Interviewer: The target is a JAB domain-containing protein from Halobacteria.

Target sequence: MTPRLLVTADVCSKTRRGLRSHSPPHEDHEGVVYWAGRSIPDESTKVALSVVVPEATTTPGSYDVSSVANAAVINAIHEHDLELIATVHSHPGERTSHSDLDSEAAQLPHDGYFSIVVPNYAEDGVRPYTECGVHVYRDGTFVELDASAIEDRVETLPSAPSYVDTREQ

Starting binder sequence: MSVKDIMRDLLDYVKPYLEDNPEAIEAFEKAIENAGETGMSLNEFDLAVLYALKKEGVDLEEIAKEMDRRIKKWKKKMREERRRRQ

This is the structural model for those sequences.
């Protein structure tokens, strides 16, 4: 069964900002961010709570993240008691398939990791999710979700303040 | 040379740090076997290795530098191999 992915509205907006932050002035580059958050106890649901932007070398057609840059990401996620939930990166144009990455691929240690490809250099952000390539790691491969599965499994949660005091002064 | 070669090199390098987690080693061995068009990218493998190391309490700083050195060496060999095939 495909896990559910719940994404706060703040993560959505910060994803656009993070992805586009890799671009120099006057030129669009591919970008990359990671989503950090939690898995619900049965691990059938994942919640993306934070966007982590790695140092990366980018071009209009590629991105490269060093192991040192990835280690900084992992340290930050661990420091905040979070889990790695997804890799999110942008492509030029409309093509969003995972297999379009020319680096040869391999599997993560556990099922349910997300890989999300955002079209058009993330100009319009990560929503609607059905315009993105949403891939889930299962049984040794990334499986692309069709539009119906995306609509059923990927939802935006409101970003609410952590504290609201309604007592009158 | 293939992406499997660099993945094997990285796993062999970090395996002593993962000896208390045989399930992780087994998952990475399977990842190497399944490397190809529908599996994870080198970056995704790299990230997963670092994530597993961190869960074992391992300091990542020097390990990540060495992983970078090995990846750069592999990338250079891959470029030379493509040129030779032309």
């Amino acid at each position: 069964m495909t896990p559910r992915l719940l994404v706060t509205a703040d993560v959505c907006s910060k994803t656009r900002r993070g992805l586009r932050s890799h671009s120099p002035p006057h030129e669009d580059h591919e970008g990359v961010v990671y989503w950090a958050g939690r898995s619900i106890p049965d691990e059938s649901t994942k919640v993306a709570l934070s966007v982590v932007v790695p140092e990366a070398t980018t071009t209009p057609g590629s991105y490269d993240v060093s192991s040192v840059a990835n280690a900084a990401v992992i340290n930050a996620i661990h420091e905040h008691d979070l889990e790695l939930i997804a890799t999110v990166h942008s492509h030029p144009g409309e093509r969003t398939s995972h297999s379009d990455l020319d680096s040869e691929a391999a599997q993560l240690p556990h099922d349910g990791y997300f890989s999300i490809v955002v079209p058009n250099y993330a100009e319009d952000g990560v929503r609607p999710y059905t315009e993105c390539g949403v891939h889930v790691y299962r049984d040794g491969t990334f499986v692309e979700l069709d539009a119906s599965a995306i609509e059923d499994r990927v939802e935006t949660l409101p970003s609410a303040p952590s504290y609201v005091d309604t007592r009158e002064q | 040379m293939s992406v499997k070669d660099i993945m094997r090199d990285l796993l062999d390098y970090v395996k002593p740090y993962l000896e208390d987690n045989p399930e992780a080693i087994e998952a990475f061995e399977k990842a190497i076997e399944n490397a190809g068009e529908t599996g994870m990218s080198l970056n995704e493998f790299d990230l997963a290795v670092l994530y597993a190391l961190k869960k074992e309490g391992v300091d990542l700083e020097e390990i990540a530098k060495e992983m970078d050195r090995r990846i750069k060496k592999w990338k250079k060999k891959m470029r030379e191999e493509r040129r030779r095939r032309q």

Designer: All structures and binding effects here come from computational prediction, not laboratory measurement.

Interviewer: True or false: D46V, in the binder's third helix, strengthens binding.

Designer: False; predicted binding is essentially unchanged. Aspartate hydrogen-bonds to target S67 and N70, while valine only rests against S67. Those bonds seem dispensable, or are offset by new ones between binder T38 and target T141. We keep the starting design.

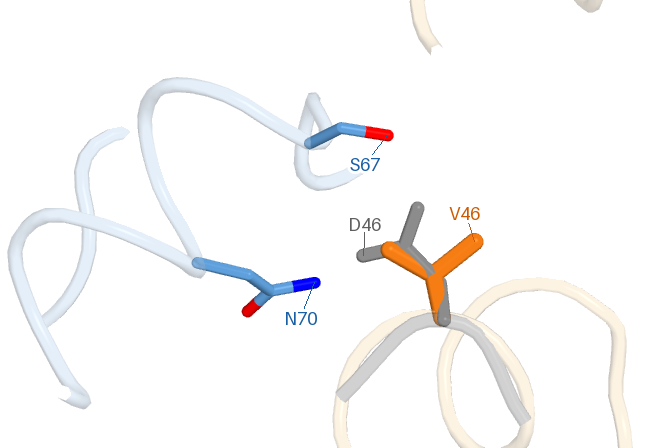
D46V beside target S67 and N70, with the old side chain gray, the new one orange and target residues blue. The close-ups each come from a single predicted structure, whose polar contacts are dashed; the text goes by what most predictions agree on, which may be fewer bonds.

Interviewer: With F28M, in the second helix, would you call the binder stronger or weaker?

Designer: Neither; it is predicted to be comparable. Phenylalanine lies against target P109, and the flexible methionine finds no lasting partner, so that contact apparently matters little. F28 stays.

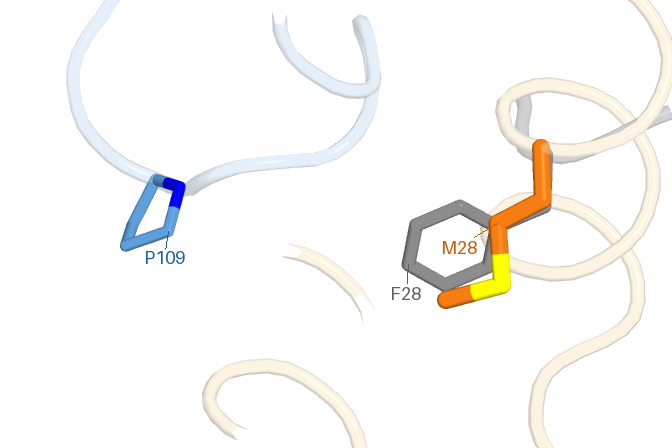
F28M near target P109.

Interviewer: Is Y51D with K75R better, worse or the same?

Designer: Better, in the prediction, and it becomes the working design. In the third helix, tyrosine contacts target I74 and L84 and hydrogen-bonds to the L84 backbone. Aspartate still touches I74 but bonds to H78, a plausible partner for a carboxylate. In the fourth helix, arginine preserves lysine's salt bridge to target D64. The binder also shifts, and neither substitution can take sole credit.

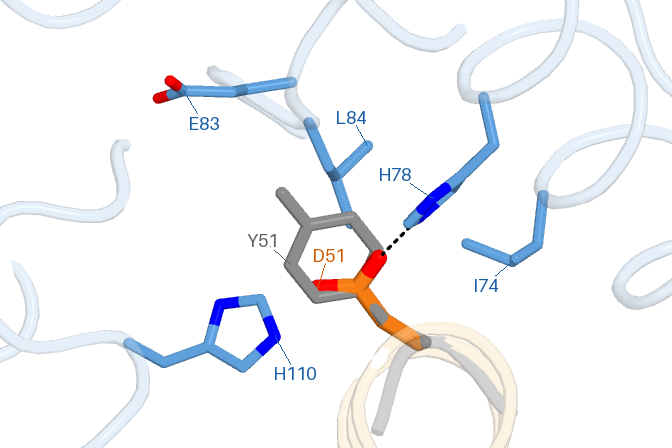
Y51D among target I74, H78, E83, L84 and H110.

Interviewer: Does the design with D46E and M67I hold the target more tightly?

Designer: Seemingly not; its predicted grip loosens greatly, so we discard it. Glutamate keeps the hydrogen bond to target S67 but loses N70. Binder position 67, in the fourth helix, goes from grazing S67 to pressing against it. Valine at 46 loses the N70 bond harmlessly, so crowding is a likelier cause, though the contacts don't settle it.

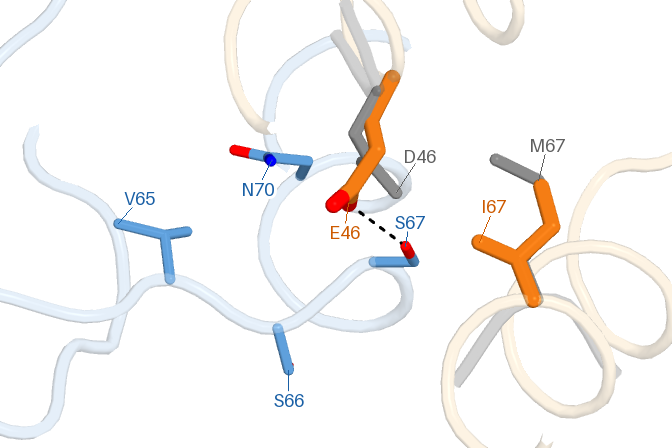
D46E and M67I near target V65, S66, S67 and N70.

Interviewer: True or false: L50F with L60V strengthens binding.

Designer: False; predicted binding gets much weaker, and both leucines stay. In the third helix, phenylalanine adds target I74 to leucine's contacts with S67, N70 and A71. In the fourth, the shorter valine keeps A71 but loses I74, and binder D51 loses I74 too. The ring may be displacing its neighbours, or valine may leave a gap.

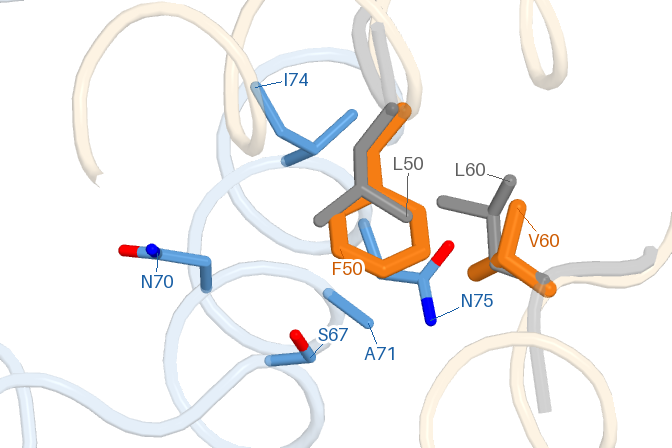
L50F and L60V against target S67, N70, A71, I74 and N75.

Interviewer: Would N43Y with A64F make a stronger or weaker binder?

Designer: Far weaker, by prediction, so neither is kept. In the third helix, asparagine hydrogen-bonds to target Y34 and N70; tyrosine abandons them for D64, V65 and E104. In the fourth, phenylalanine adds target A71 to alanine's contacts with S67 and V68. The binder shifts and loses contacts elsewhere, suggesting that one or both rings don't fit.

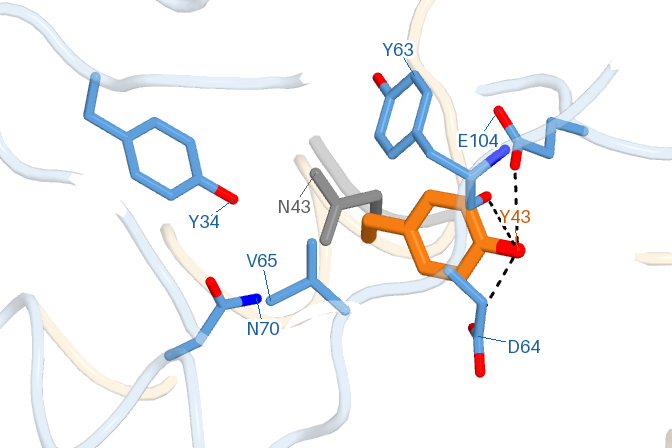
N43Y among target Y34, Y63, D64, V65, N70 and E104.

Interviewer: How does A48F with L50Q, both in the third helix, compare with the working design?

Designer: It is predicted to bind better and becomes the working design. Alanine touches only target H110, whereas phenylalanine reaches L84, H110 and Y113, probably filling spare room among nonpolar and aromatic groups. Glutamine keeps leucine's contact with target A71 and adds a hydrogen bond to the S67 backbone. Either or both could be responsible.

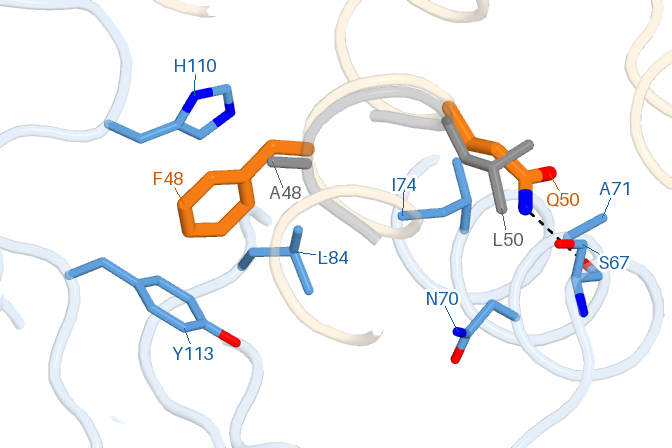
L50Q and A48F with target S67, N70, A71, I74, L84, H110 and Y113.

Interviewer: Does the design with T38K and D68Q hold on more tightly?

Designer: Seemingly not; it fares far worse in the prediction and is dropped. Binder T38, in a loop, hydrogen-bonds with target T141 and F142. Binder D68, in the fourth helix, bonds to the backbone of target S67 and V68, as aspartate often does at the start of a helix. Losing that cap could be costly, but the model cannot place this design reliably, so its contacts are unknown.

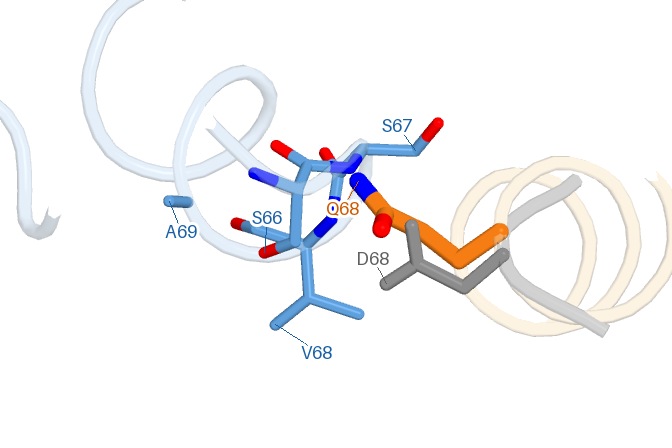
D68Q laid onto the earlier design's pose, near target S66, S67, V68 and A69.

Interviewer: True or false: M40G with F48A strengthens binding.

Designer: False; predicted binding is much weaker, and we keep neither. Methionine, in the loop, lies against target Y137, while glycine makes no stable contact. Alanine gives up phenylalanine's contacts with target L84, H110 and Y113 and only brushes L108. The binder shifts, probably because of lost packing, a floppier loop or both.

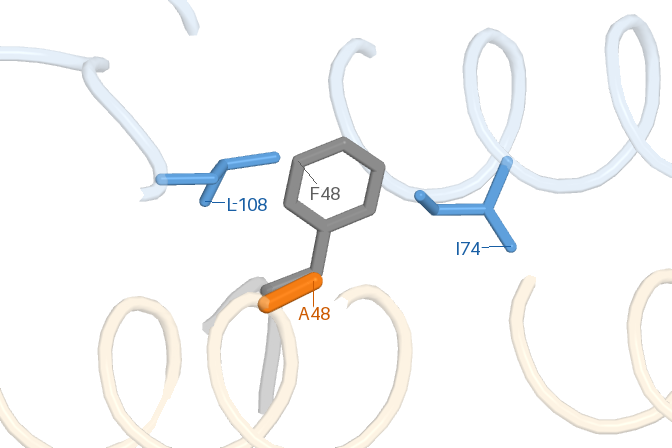
F48A near target I74 and L108, with the old binder laid onto the new pose.

Interviewer: Would T38I alone make a stronger or weaker binder?

Designer: Neither; the prediction is comparable, so threonine stays. Isoleucine trades the hydrogen bond to target T141 for packing against it, and the backbone bond to F142 survives. That bond needs no particular side chain, which may explain the tolerance.

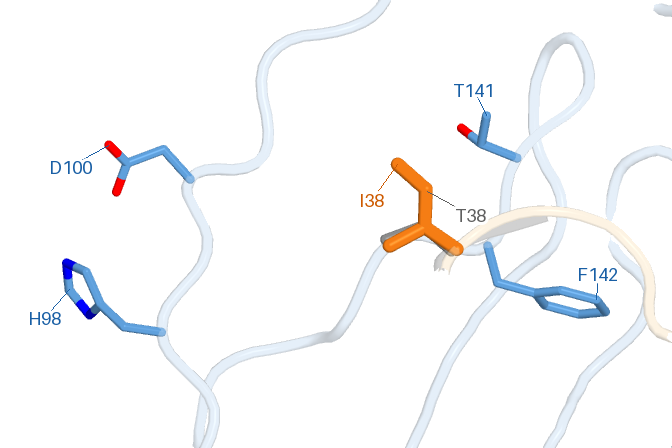
T38I near target H98, D100, T141 and F142.

Interviewer: Is M40P better, worse or the same?

Designer: Better, as modelled, and it is the new working design. Proline rests on target Y137 just as methionine does, but its ring restricts the backbone and may steady the loop. Nearby, binder E44 gains a hydrogen bond to target S115, and binder F48 exchanges L84 for Y137.

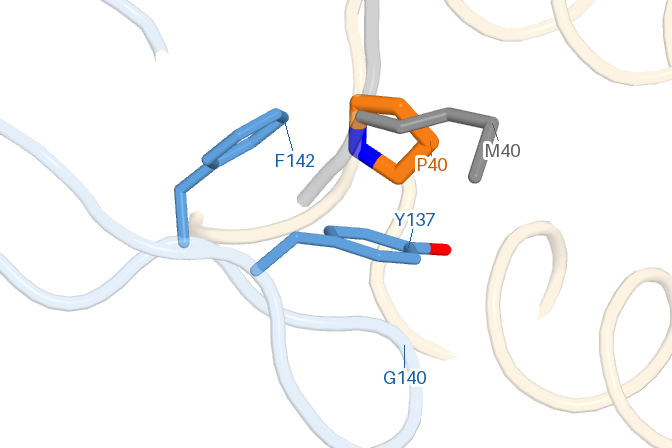
M40P beside target Y137, G140 and F142.

Interviewer: Does P40W with Q50Y tighten the hold?

Designer: Seemingly not; the predicted grip loosens, so we drop both. Tryptophan extends beyond target Y137 to H110 and F142. Tyrosine retains the bond to the S67 backbone and spreads over S67, N70, A71 and I74. However, binder A27 and K30 lose target L108, and binder E44 loses S115. The added bulk may disturb the surrounding fit.

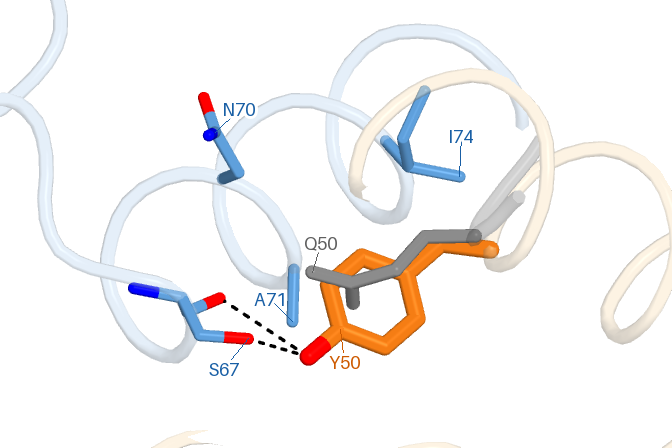
Q50Y against target S67, N70, A71 and I74.

Interviewer: True or false: F48W with D68H strengthens binding.

Designer: False; predicted binding gets weaker, and the working design stands. Tryptophan keeps target H110, Y113 and Y137 and adds F142. Histidine loses aspartate's hydrogen bonds and only skims target S66, S67 and V68. The L108 and S115 contacts disappear again. I suspect the lost cap, but the larger ring could also be at fault.

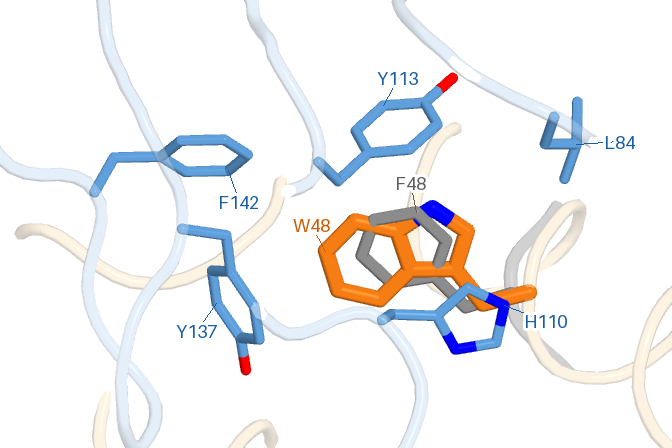
F48W among target L84, H110, Y113, Y137 and F142.

Interviewer: Would K30R with L47I be stronger or weaker?

Designer: Neither; predicted binding is similar, and neither is adopted. In the second helix, arginine keeps lysine's salt bridge to target D139 but loses L108. In the third, isoleucine keeps leucine's contacts with target Y34, N70, I74 and L84 and adds V73. Both preserve the original chemistry, which probably explains the result.

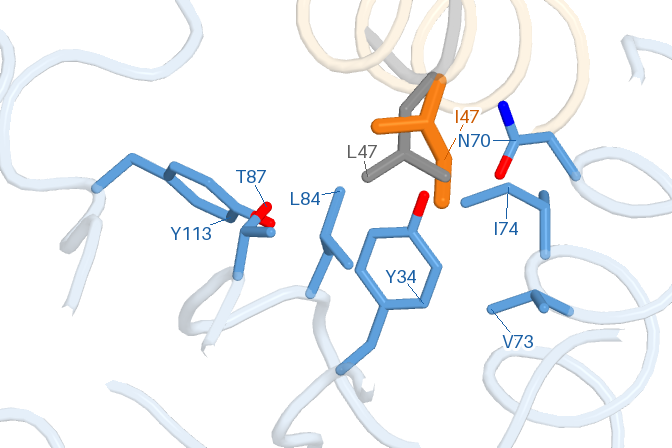
L47I among target Y34, N70, V73, I74, L84, T87 and Y113.

Interviewer: Is L60I better, worse or the same?

Designer: About the same in the prediction, so leucine stays. Isoleucine covers target A71 and I74 as leucine does and also touches N75, with no evident benefit.

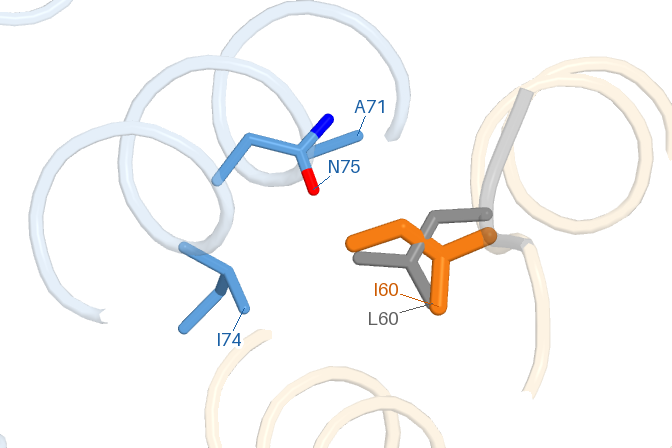
L60I against target A71, I74 and N75.

Interviewer: Which design is best overall?

Designer: The one carrying M40P, A48F, L50Q, Y51D and K75R. It is predicted to bind far better than the start, with a confidently modelled interface.

Final binder sequence: MSVKDIMRDLLDYVKPYLEDNPEAIEAFEKAIENAGETGPSLNEFDLFVQDALKKEGVDLEEIAKEMDRRIKKWRKKMREERRRRQ

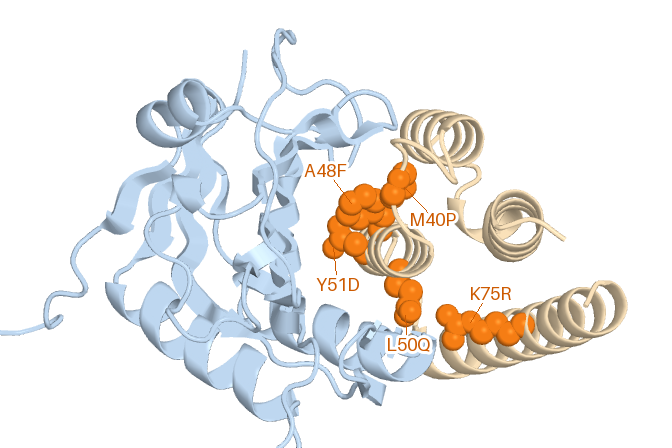
The final complex, with the target pale blue, the binder pale orange and side chains that differ from the start as orange spheres.

Interviewer: What does this target want from a binder?

Designer: The predictions favor leucine or isoleucine at binder positions 47 and 60, around target I74, and phenylalanine at 48, against H110, Y113 and Y137. In the loop, they favor proline at 40 and a backbone bond from 38 to target F142.

The favored polar set is binder N43 for target Y34 and N70, Q50 for S67, D51 for H78, and D68 for the S67 and V68 backbone. Positive side chains at binder 30 and 75 pair with target D139 and D64.

Avoid aromatic rings at binder 43, 50 and 64, tryptophan at 40 or 48, stripping 40 and 48 down, replacing D68, or combining D46E with M67I. These warnings come from paired substitutions, so individual blame is uncertain. Extra contacts alone do not reliably improve predicted binding.